The target is a zinc finger CHC2-type domain-containing protein from Thermodesulfobacteriota.

Target sequence: MKKFPSNELFELRNAIPVEILIQNILRVPCKTSEGVFRFLCPVCNEFQTGINPNVNLVRCFRCERNFNAIDLVMENQGCGFKESVVFLKQLLGNMQ

Starting minibinder: NRRLLDRVSNILKRNFFAAKTSEERRYWSKAIKDLYENFGPYLSEDERDYSEYAVEEIEDMVEFYEKQEKKAAKKKQ

Folding the sequences together gives this model.
């Protein structure tokens, strides 16, 4: 039985560009290197990272992992899936 | 179990993102879905909810990349 509608979760992971989420919301260390936005990977703590805006994902090239907004909140806050959904819902509600 | 699931799923997802064709992406998408189904008895409710969402995201990306392939094929015609 689904606990969350598919369209709700799609909106939660796509409503906020991951660059904005990382830099402005989660306050992850970021820098621009050779014109490219880099963020500190929450798993390996390296800047070998990038963004794929077409699917609103970030990638750590050292870990070879992709993270969406929900994944980023989980790693950054050390919380589970339901807690990350609550976080993003509250964030989007406050932005209204 | 979360660490083990994360390690194996990341390997399969790596193959998914490295894939060059829709056929390969559907193959790895199926493998990821099967992984989460097989881990079902070992997952908490929260982890199970995450796994359902993760499969939906992967399936959405399969559709996205299929559309990109169709666009590329039309350009070459």
């Amino acid at each position: 039985m689904k606990k969350f509608p598919s369209n709700e979760l799609f909106e939660l992971r796509n409503a906020i560009p991951v660059e904005i989420l990382i830099q402005n919301i989660l306050r992850v260390p970021c820098k621009t290197s050779e014109g490219v936005f880099r963020f500190l990977c929450p798993v390996c703590n390296e800047f070998q990272t990038g963004i794929n805006p077409n699917v609103n994902l970030v990638r750590c090239f050292r870990c070879e992992r992709n993270f969406n907004a929900i994944d980023l909140v989980m790693e950054n806050q050390g919380c589970g899936f339901k807690e990350s959904v609550v976080f993003l819902k509250q964030l989007l509600g406050n932005m209204q | 179990n979360r660490r083990l699931l994360d390690r194996v799923s990341n390997i399969l997802k790596r193959n998914f993102f490295a894939a060059k064709t829709s056929e390969e992406r559907r193959y790895w998408s199926k493998a990821i879905k099967d992984l989460y189904e097989n881990f079902g008895p070992y997952l908490s409710e929260d982890e199970r909810d995450y796994s359902e969402y993760a499969v939906e995201e992967i399936e959405d990306m399969v559709e996205f990349y299929e559309k990109q392939e169709k666009k590329a094929a039309k350009k070459k015609q």

Nothing here comes from a binding measurement; every structure and outcome is computed.

The first candidate puts histidine in place of Glu57 and tyrosine in place of Phe64, both on the binder's third helix. The predicted outcome is a large gain of affinity. Like the glutamate, His57 lies against the target's Arg13 and hydrogen-bonds to Asn68, while Tyr64 keeps the contact with target Val55 but leaves Asn54. Neither mutation can be credited alone, and both enter the parent sequence.

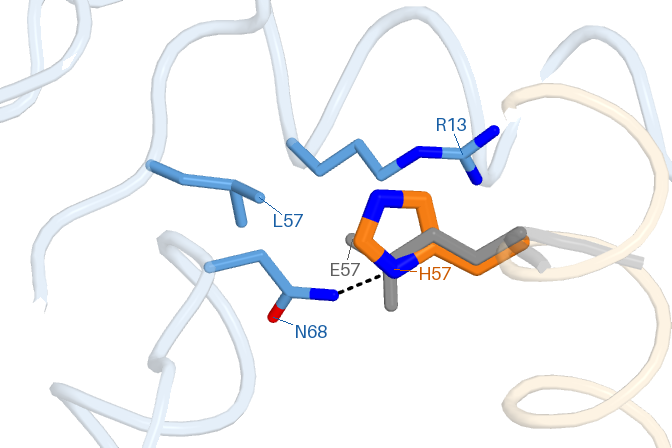
Histidine in place of Glu57 near target Arg13, Leu57 and Asn68, with the old side chain gray, the new one orange and target residues blue. Each close-up shows one of several predicted models, with close polar atoms joined by dashes; the text counts only contacts that most of the models share.

With glutamate in place of Asn10, serine in place of Asp49 and phenylalanine in place of Tyr65, the expected result is a large loss of binding. Glu10, on the first helix, gains a salt bridge to target Arg65, but Ser49 loses the one to target Lys3 and its contact with Phe4. Position 65 was only peripheral. Nearby salt bridges vanish too, suggesting that the third helix has loosened.

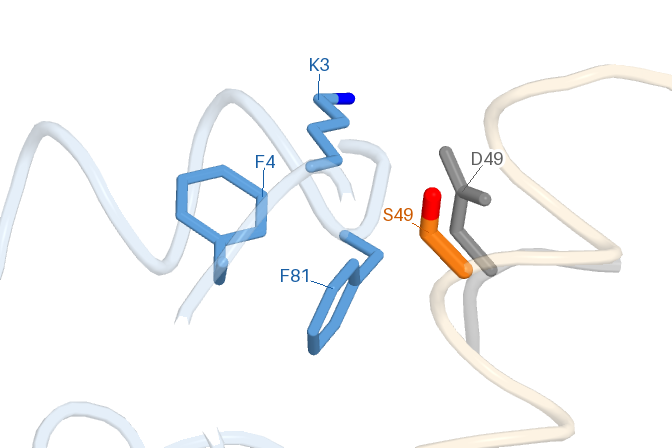
Serine in place of Asp49, with target Lys3, Phe4 and Phe81.

Under glutamine in place of Asn10 and serines in place of Asp46 and Tyr53, the modelled interaction is strongly disfavoured. No reliable complex emerges. In the parent, Asp46 hydrogen-bonds to the target backbone at Phe81 and Lys82, and Tyr53 covers target Leu9, Ile70 and Phe81. Serine may be too short for either job.

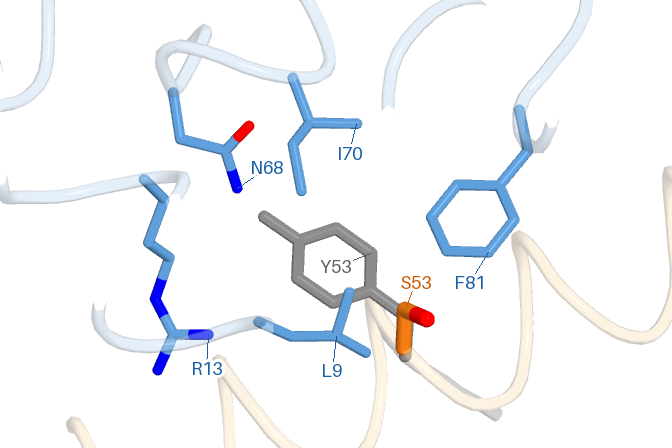
Serine in place of Tyr53, overlaid on the parent's pose, with target Leu9, Arg13, Asn68, Ile70 and Phe81.

For asparagine in place of Arg14 and threonine in place of Glu56, the prediction is essentially unaltered binding. Asn14 trades a salt bridge with target Glu64 for hydrogen bonds to that residue's backbone and to Arg59. Thr56 gives up the glutamate's bonds to target Lys2 and Ser6. Gains and losses may cancel, and the parent stays.

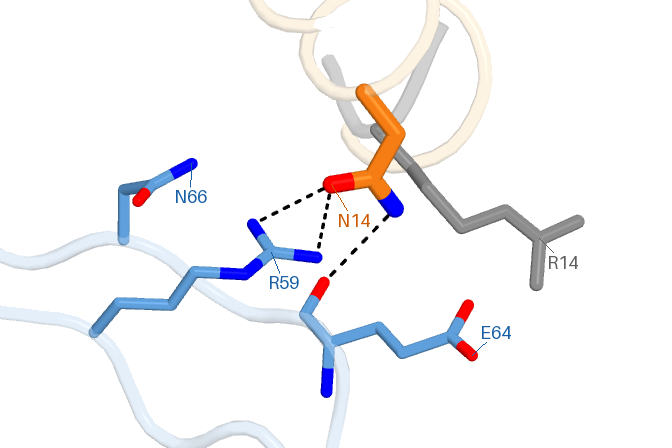
Asparagine in place of Arg14, with target Arg59, Glu64 and Asn66.

Predicted affinity after phenylalanine in place of Tyr50 and tyrosine in place of Glu56 is sharply reduced. The binder cannot be placed with confidence. The first mutation removes the hydroxyl that bonds to target Asp71, and the second puts a bulky ring where glutamate reached target Lys2 and Ser6.

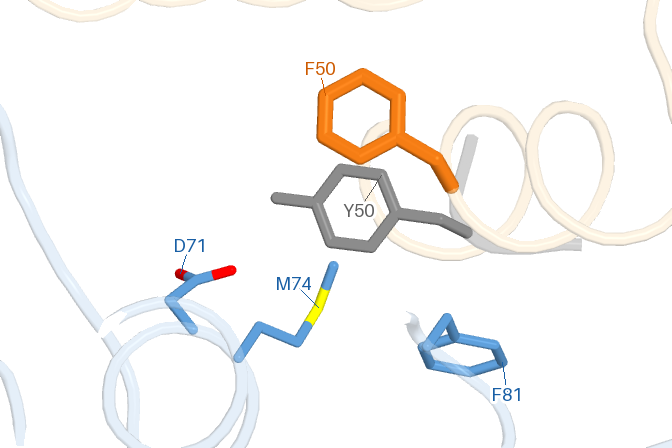
Phenylalanine in place of Tyr50, overlaid on the parent's pose, with target Asp71, Met74 and Phe81.

Next comes phenylalanine in place of Tyr50 by itself. The predicted outcome is no change in affinity. The ring still rests on target Met74 and Phe81, so the bond to Asp71 looks dispensable. That points to Tyr56, alone or in combination, as the previous candidate's problem. The parent keeps Tyr50.

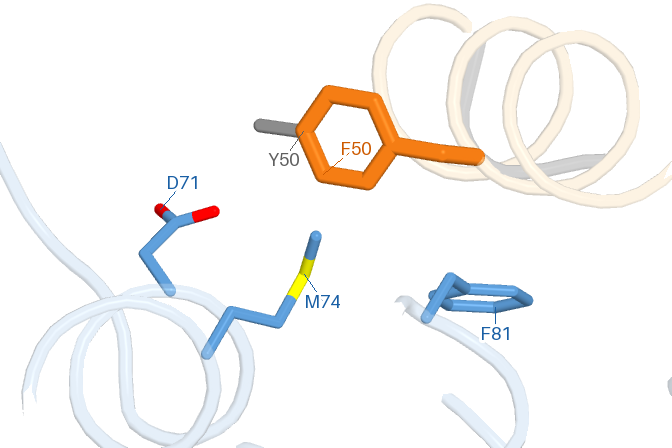
Phenylalanine in place of Tyr50, with target Asp71, Met74 and Phe81.

The computed outcome of threonine in place of Asp46 is a large loss of binding. The complex becomes uncertain. Aspartate's carboxylate is well suited to accepting hydrogen bonds from the target backbone at Phe81 and Lys82, and a neutral, branched threonine probably cannot reproduce them.

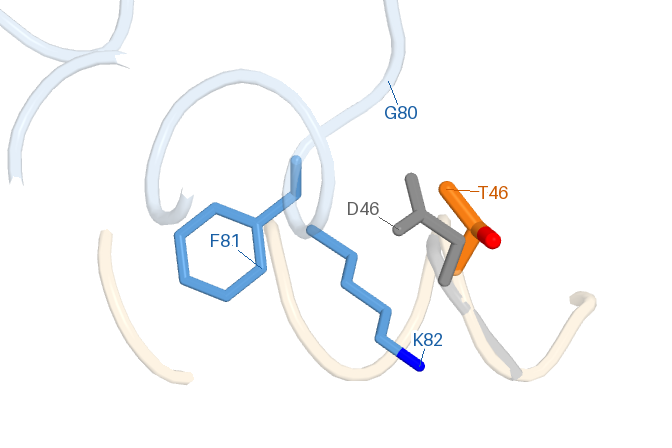
Threonine in place of Asp46, overlaid on the parent's pose, with target Gly80, Phe81 and Lys82.

With arginine in place of Tyr50, the interaction is expected to be strongly disfavoured. Arginine could in principle pair with target Asp71, yet no dependable binding mode appears. Since phenylalanine is tolerated here, what seems to matter is a ring against the target's greasy Met74 and Phe81.

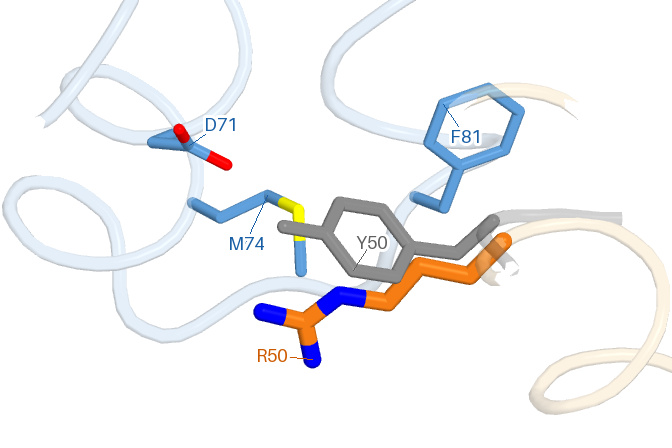
Arginine in place of Tyr50, with target Asp71, Met74 and Phe81.

For aspartate in place of Tyr53, the model gives improved binding. The smaller residue lets go of target Ile70 and Asn68 but still touches Leu9 and Phe81, and it turns a simple contact with Arg13 into a salt bridge. That charge pairing plausibly outweighs the lost packing and the first helix's lost bonds to target Arg65. Asp53 joins the parent sequence.

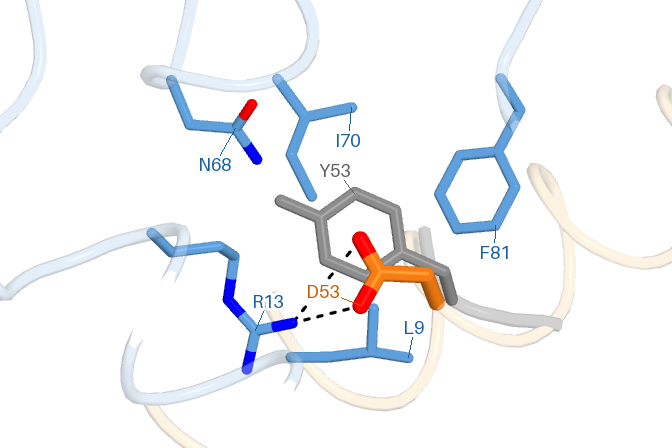
Aspartate in place of Tyr53, with target Leu9, Arg13, Asn68, Ile70 and Phe81.

Expected affinity after leucine in place of Asp49 is unchanged. The salt bridge to target Lys3 gives way to packing against Lys3, Phe81 and Lys82, and the binder's Glu45 pairs with Lys82. It looks like an even trade, and the parent stays as it is.

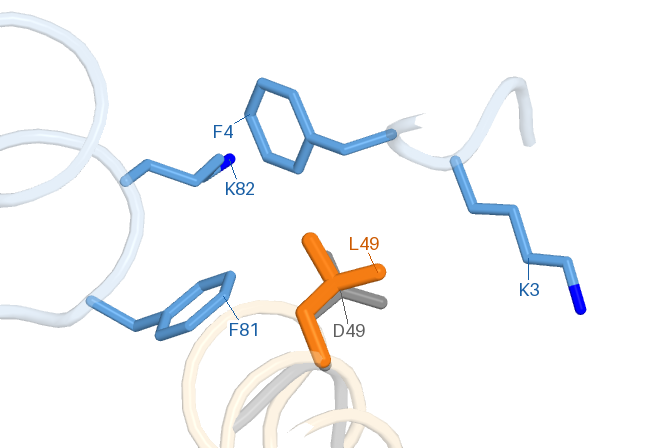
Leucine in place of Asp49, with target Lys3, Phe4, Phe81 and Lys82.

Another candidate has alanine in place of Asp53 and tryptophan in place of Tyr64. The predicted outcome is a steep loss of affinity. Alanine cannot form the salt bridge to target Arg13, and tryptophan may be too large beside target Val55. Without a trustworthy structure, either could be responsible.

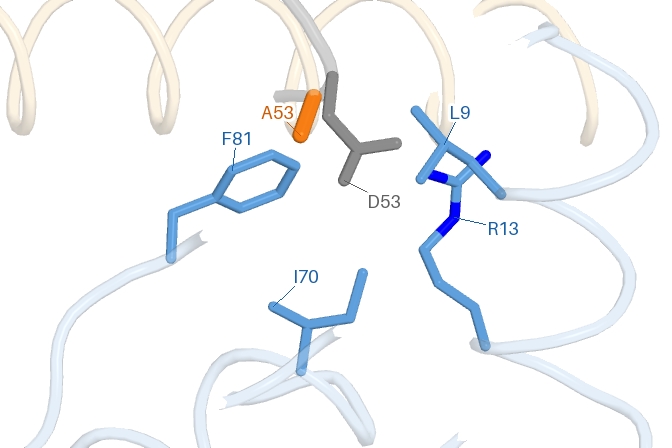
Alanine in place of Asp53, with target Leu9, Arg13, Ile70 and Phe81.

The modelled outcome of leucine in place of Asn10 is a large loss of binding. No convincing complex forms, although Asn10 only grazes target Arg65 in the parent. The contacts do not explain this result.

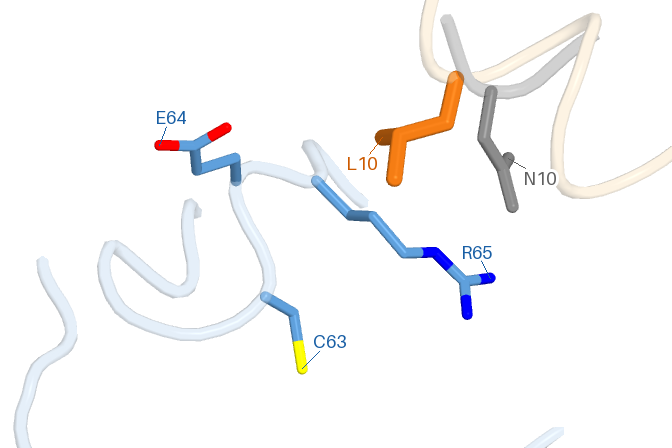
Leucine in place of Asn10, overlaid on the parent's pose, with target Cys63, Glu64 and Arg65.

Under leucines in place of Asn10, Asp49 and Ile58, the predicted interaction is unaffected. Leu10 now leans on target Arg65, Leu49 packs as it did before, and position 58 makes no lasting target contact. Leucine at position 10 is thus tolerated in this company, so its effect seems to depend on context. None of the three is adopted.

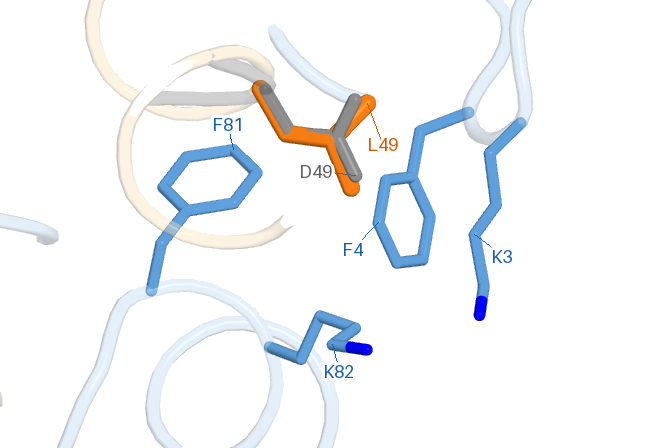
Leucine in place of Asp49, with target Lys3, Phe4, Phe81 and Lys82.

For leucines in place of Arg48, Asp49 and Met61, the prediction is improved binding. Leu49 sits on target Phe81 and Lys82, and binder Glu45 again pairs with Lys82. Where Met61 only brushed target Leu57, Leu61 settles on Val55. Position 48 stays off the interface. Leu49 was neutral alone, so the gain probably involves the new Val55 contact or an indirect effect of Leu48. All three carry forward.

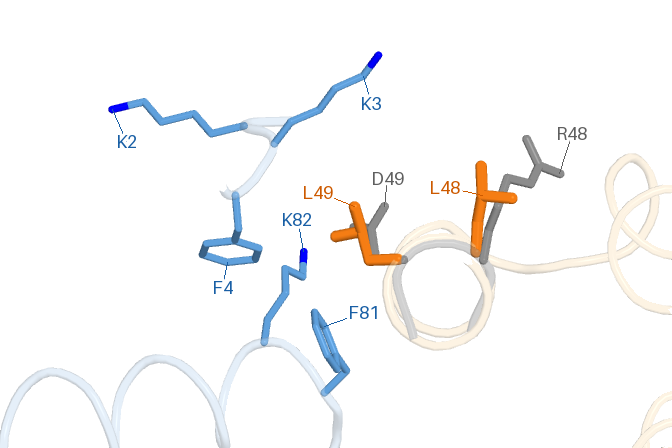
Leucines in place of Asp49 and Arg48, with target Lys2, Lys3, Phe4, Phe81 and Lys82.

Computed affinity after tryptophan in place of Glu45, phenylalanine in place of Leu49 and leucine in place of Tyr64 is greatly reduced. The binder's position is unresolved. These mutations remove the charge partner of target Lys82, add bulk beside Phe81 and take the ring off Val55, and their effects cannot be separated.

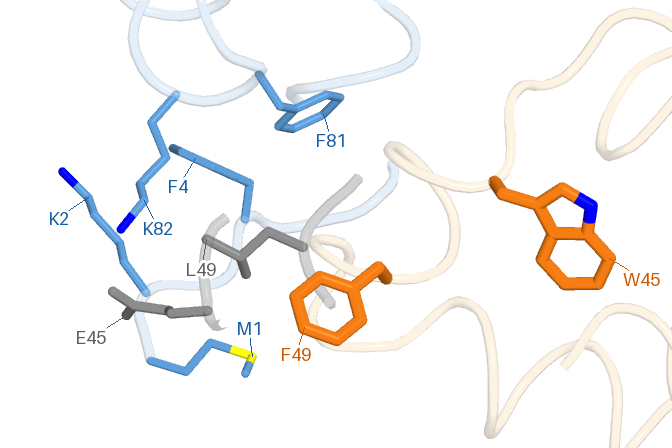
Phenylalanine in place of Leu49 and tryptophan in place of Glu45, with target Phe4, Phe81 and Lys82.

Now take glutamate in place of Asp46, arginine in place of Tyr50 and asparagine in place of Asp60. The predicted outcome is a large loss of affinity, with no credible complex. Arg50 was already damaging alone and may be explanation enough. Glu46 may also overshoot the target backbone, and Asn60 lacks the charge that paired with target Arg13.

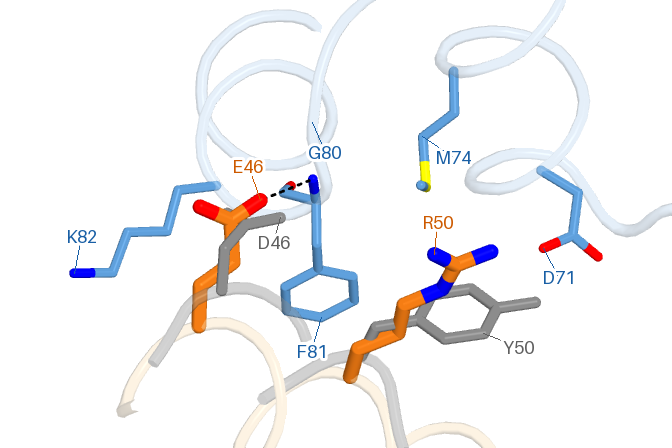
Glutamate in place of Asp46 and arginine in place of Tyr50, with target Asp71, Met74, Gly80, Phe81 and Lys82.

The expected outcome of threonine in place of Glu56 and tryptophan in place of Asp60 is a heavy loss of binding. The model finds no clear fit. Thr56 was tolerated in an earlier pairing, so suspicion falls on Trp60, which sacrifices the salt bridge to target Arg13 and may crowd Phe10.

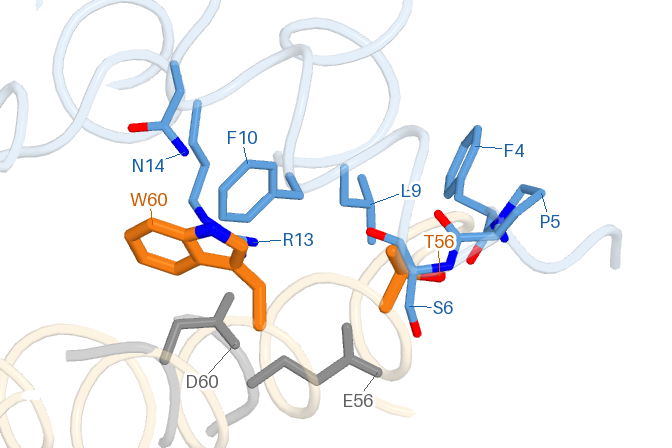
Threonine in place of Glu56 and tryptophan in place of Asp60, overlaid on the parent's pose, with target Ser6, Phe10 and Arg13.

With histidine in place of Phe17, asparagine in place of His57 and tryptophan in place of Leu61, the modelled interaction is strongly disfavoured. The docking is unreliable. In the parent, Phe17 covers target Leu57 and Asn66, His57 meets Arg13 and Asn68, and Leu61 meets Val55. A more polar ring, a smaller side chain or extra bulk could each spoil the fit.

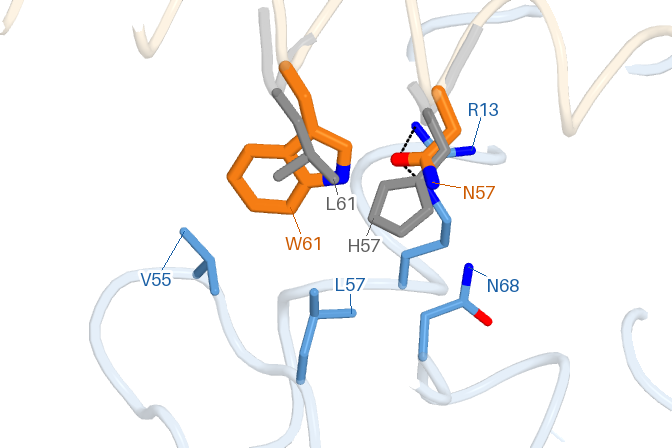
Asparagine in place of His57 and tryptophan in place of Leu61, with target Arg13, Val55, Leu57 and Asn68.

For isoleucine in place of Val8 and glutamine in place of Ala54, the model gives unaltered binding. Position 8 remains clear of the target, while Gln54 reaches a new hydrogen bond to target Asp71. As with Tyr50's hydroxyl, bonding to this aspartate appears to add little, and the parent is retained.

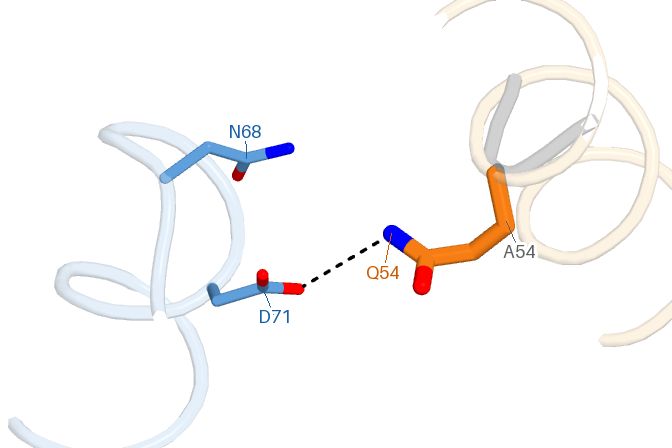
Glutamine in place of Ala54, with target Asn68 and Asp71.

The best design overall, predicted to bind far better than the start, carries Leu48, Leu49, Asp53, His57, Leu61 and Tyr64: NRRLLDRVSNILKRNFFAAKTSEERRYWSKAIKDLYENFGPYLSEDELLYSEDAVEHIEDLVEYYEKQEKKAAKKKQ

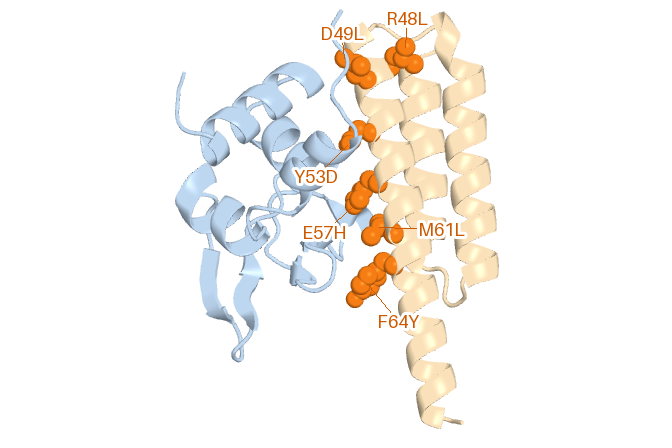
The final complex, with the target pale blue, the binder pale orange and side chains that differ from the start as orange spheres.

The predictions favor a binder whose third helix carries most of the interface. Around the target's Phe81 and Lys82, they favor aspartate at position 46 to grip the backbone, an aromatic ring at 50 against Met74 and Phe81, and leucine or aspartate at 49. Around the target's Arg13, they favor aspartates at 53 and 60, with histidine at 57 bonding to Asn68. Leu61 and Tyr64 cover target Val55, and the first helix adds Phe17 against target Leu57. The clearest support is for positions 46, 50 and 53, where single mutations isolate the effect.

The clearest things to avoid are threonine at 46 and arginine at 50. Large aromatics at 45, 49, 56, 60 or 61, and tryptophan at 64, also accompany predicted losses, though only alongside other mutations. Hydrogen bonds to target Asp71 seem to earn little.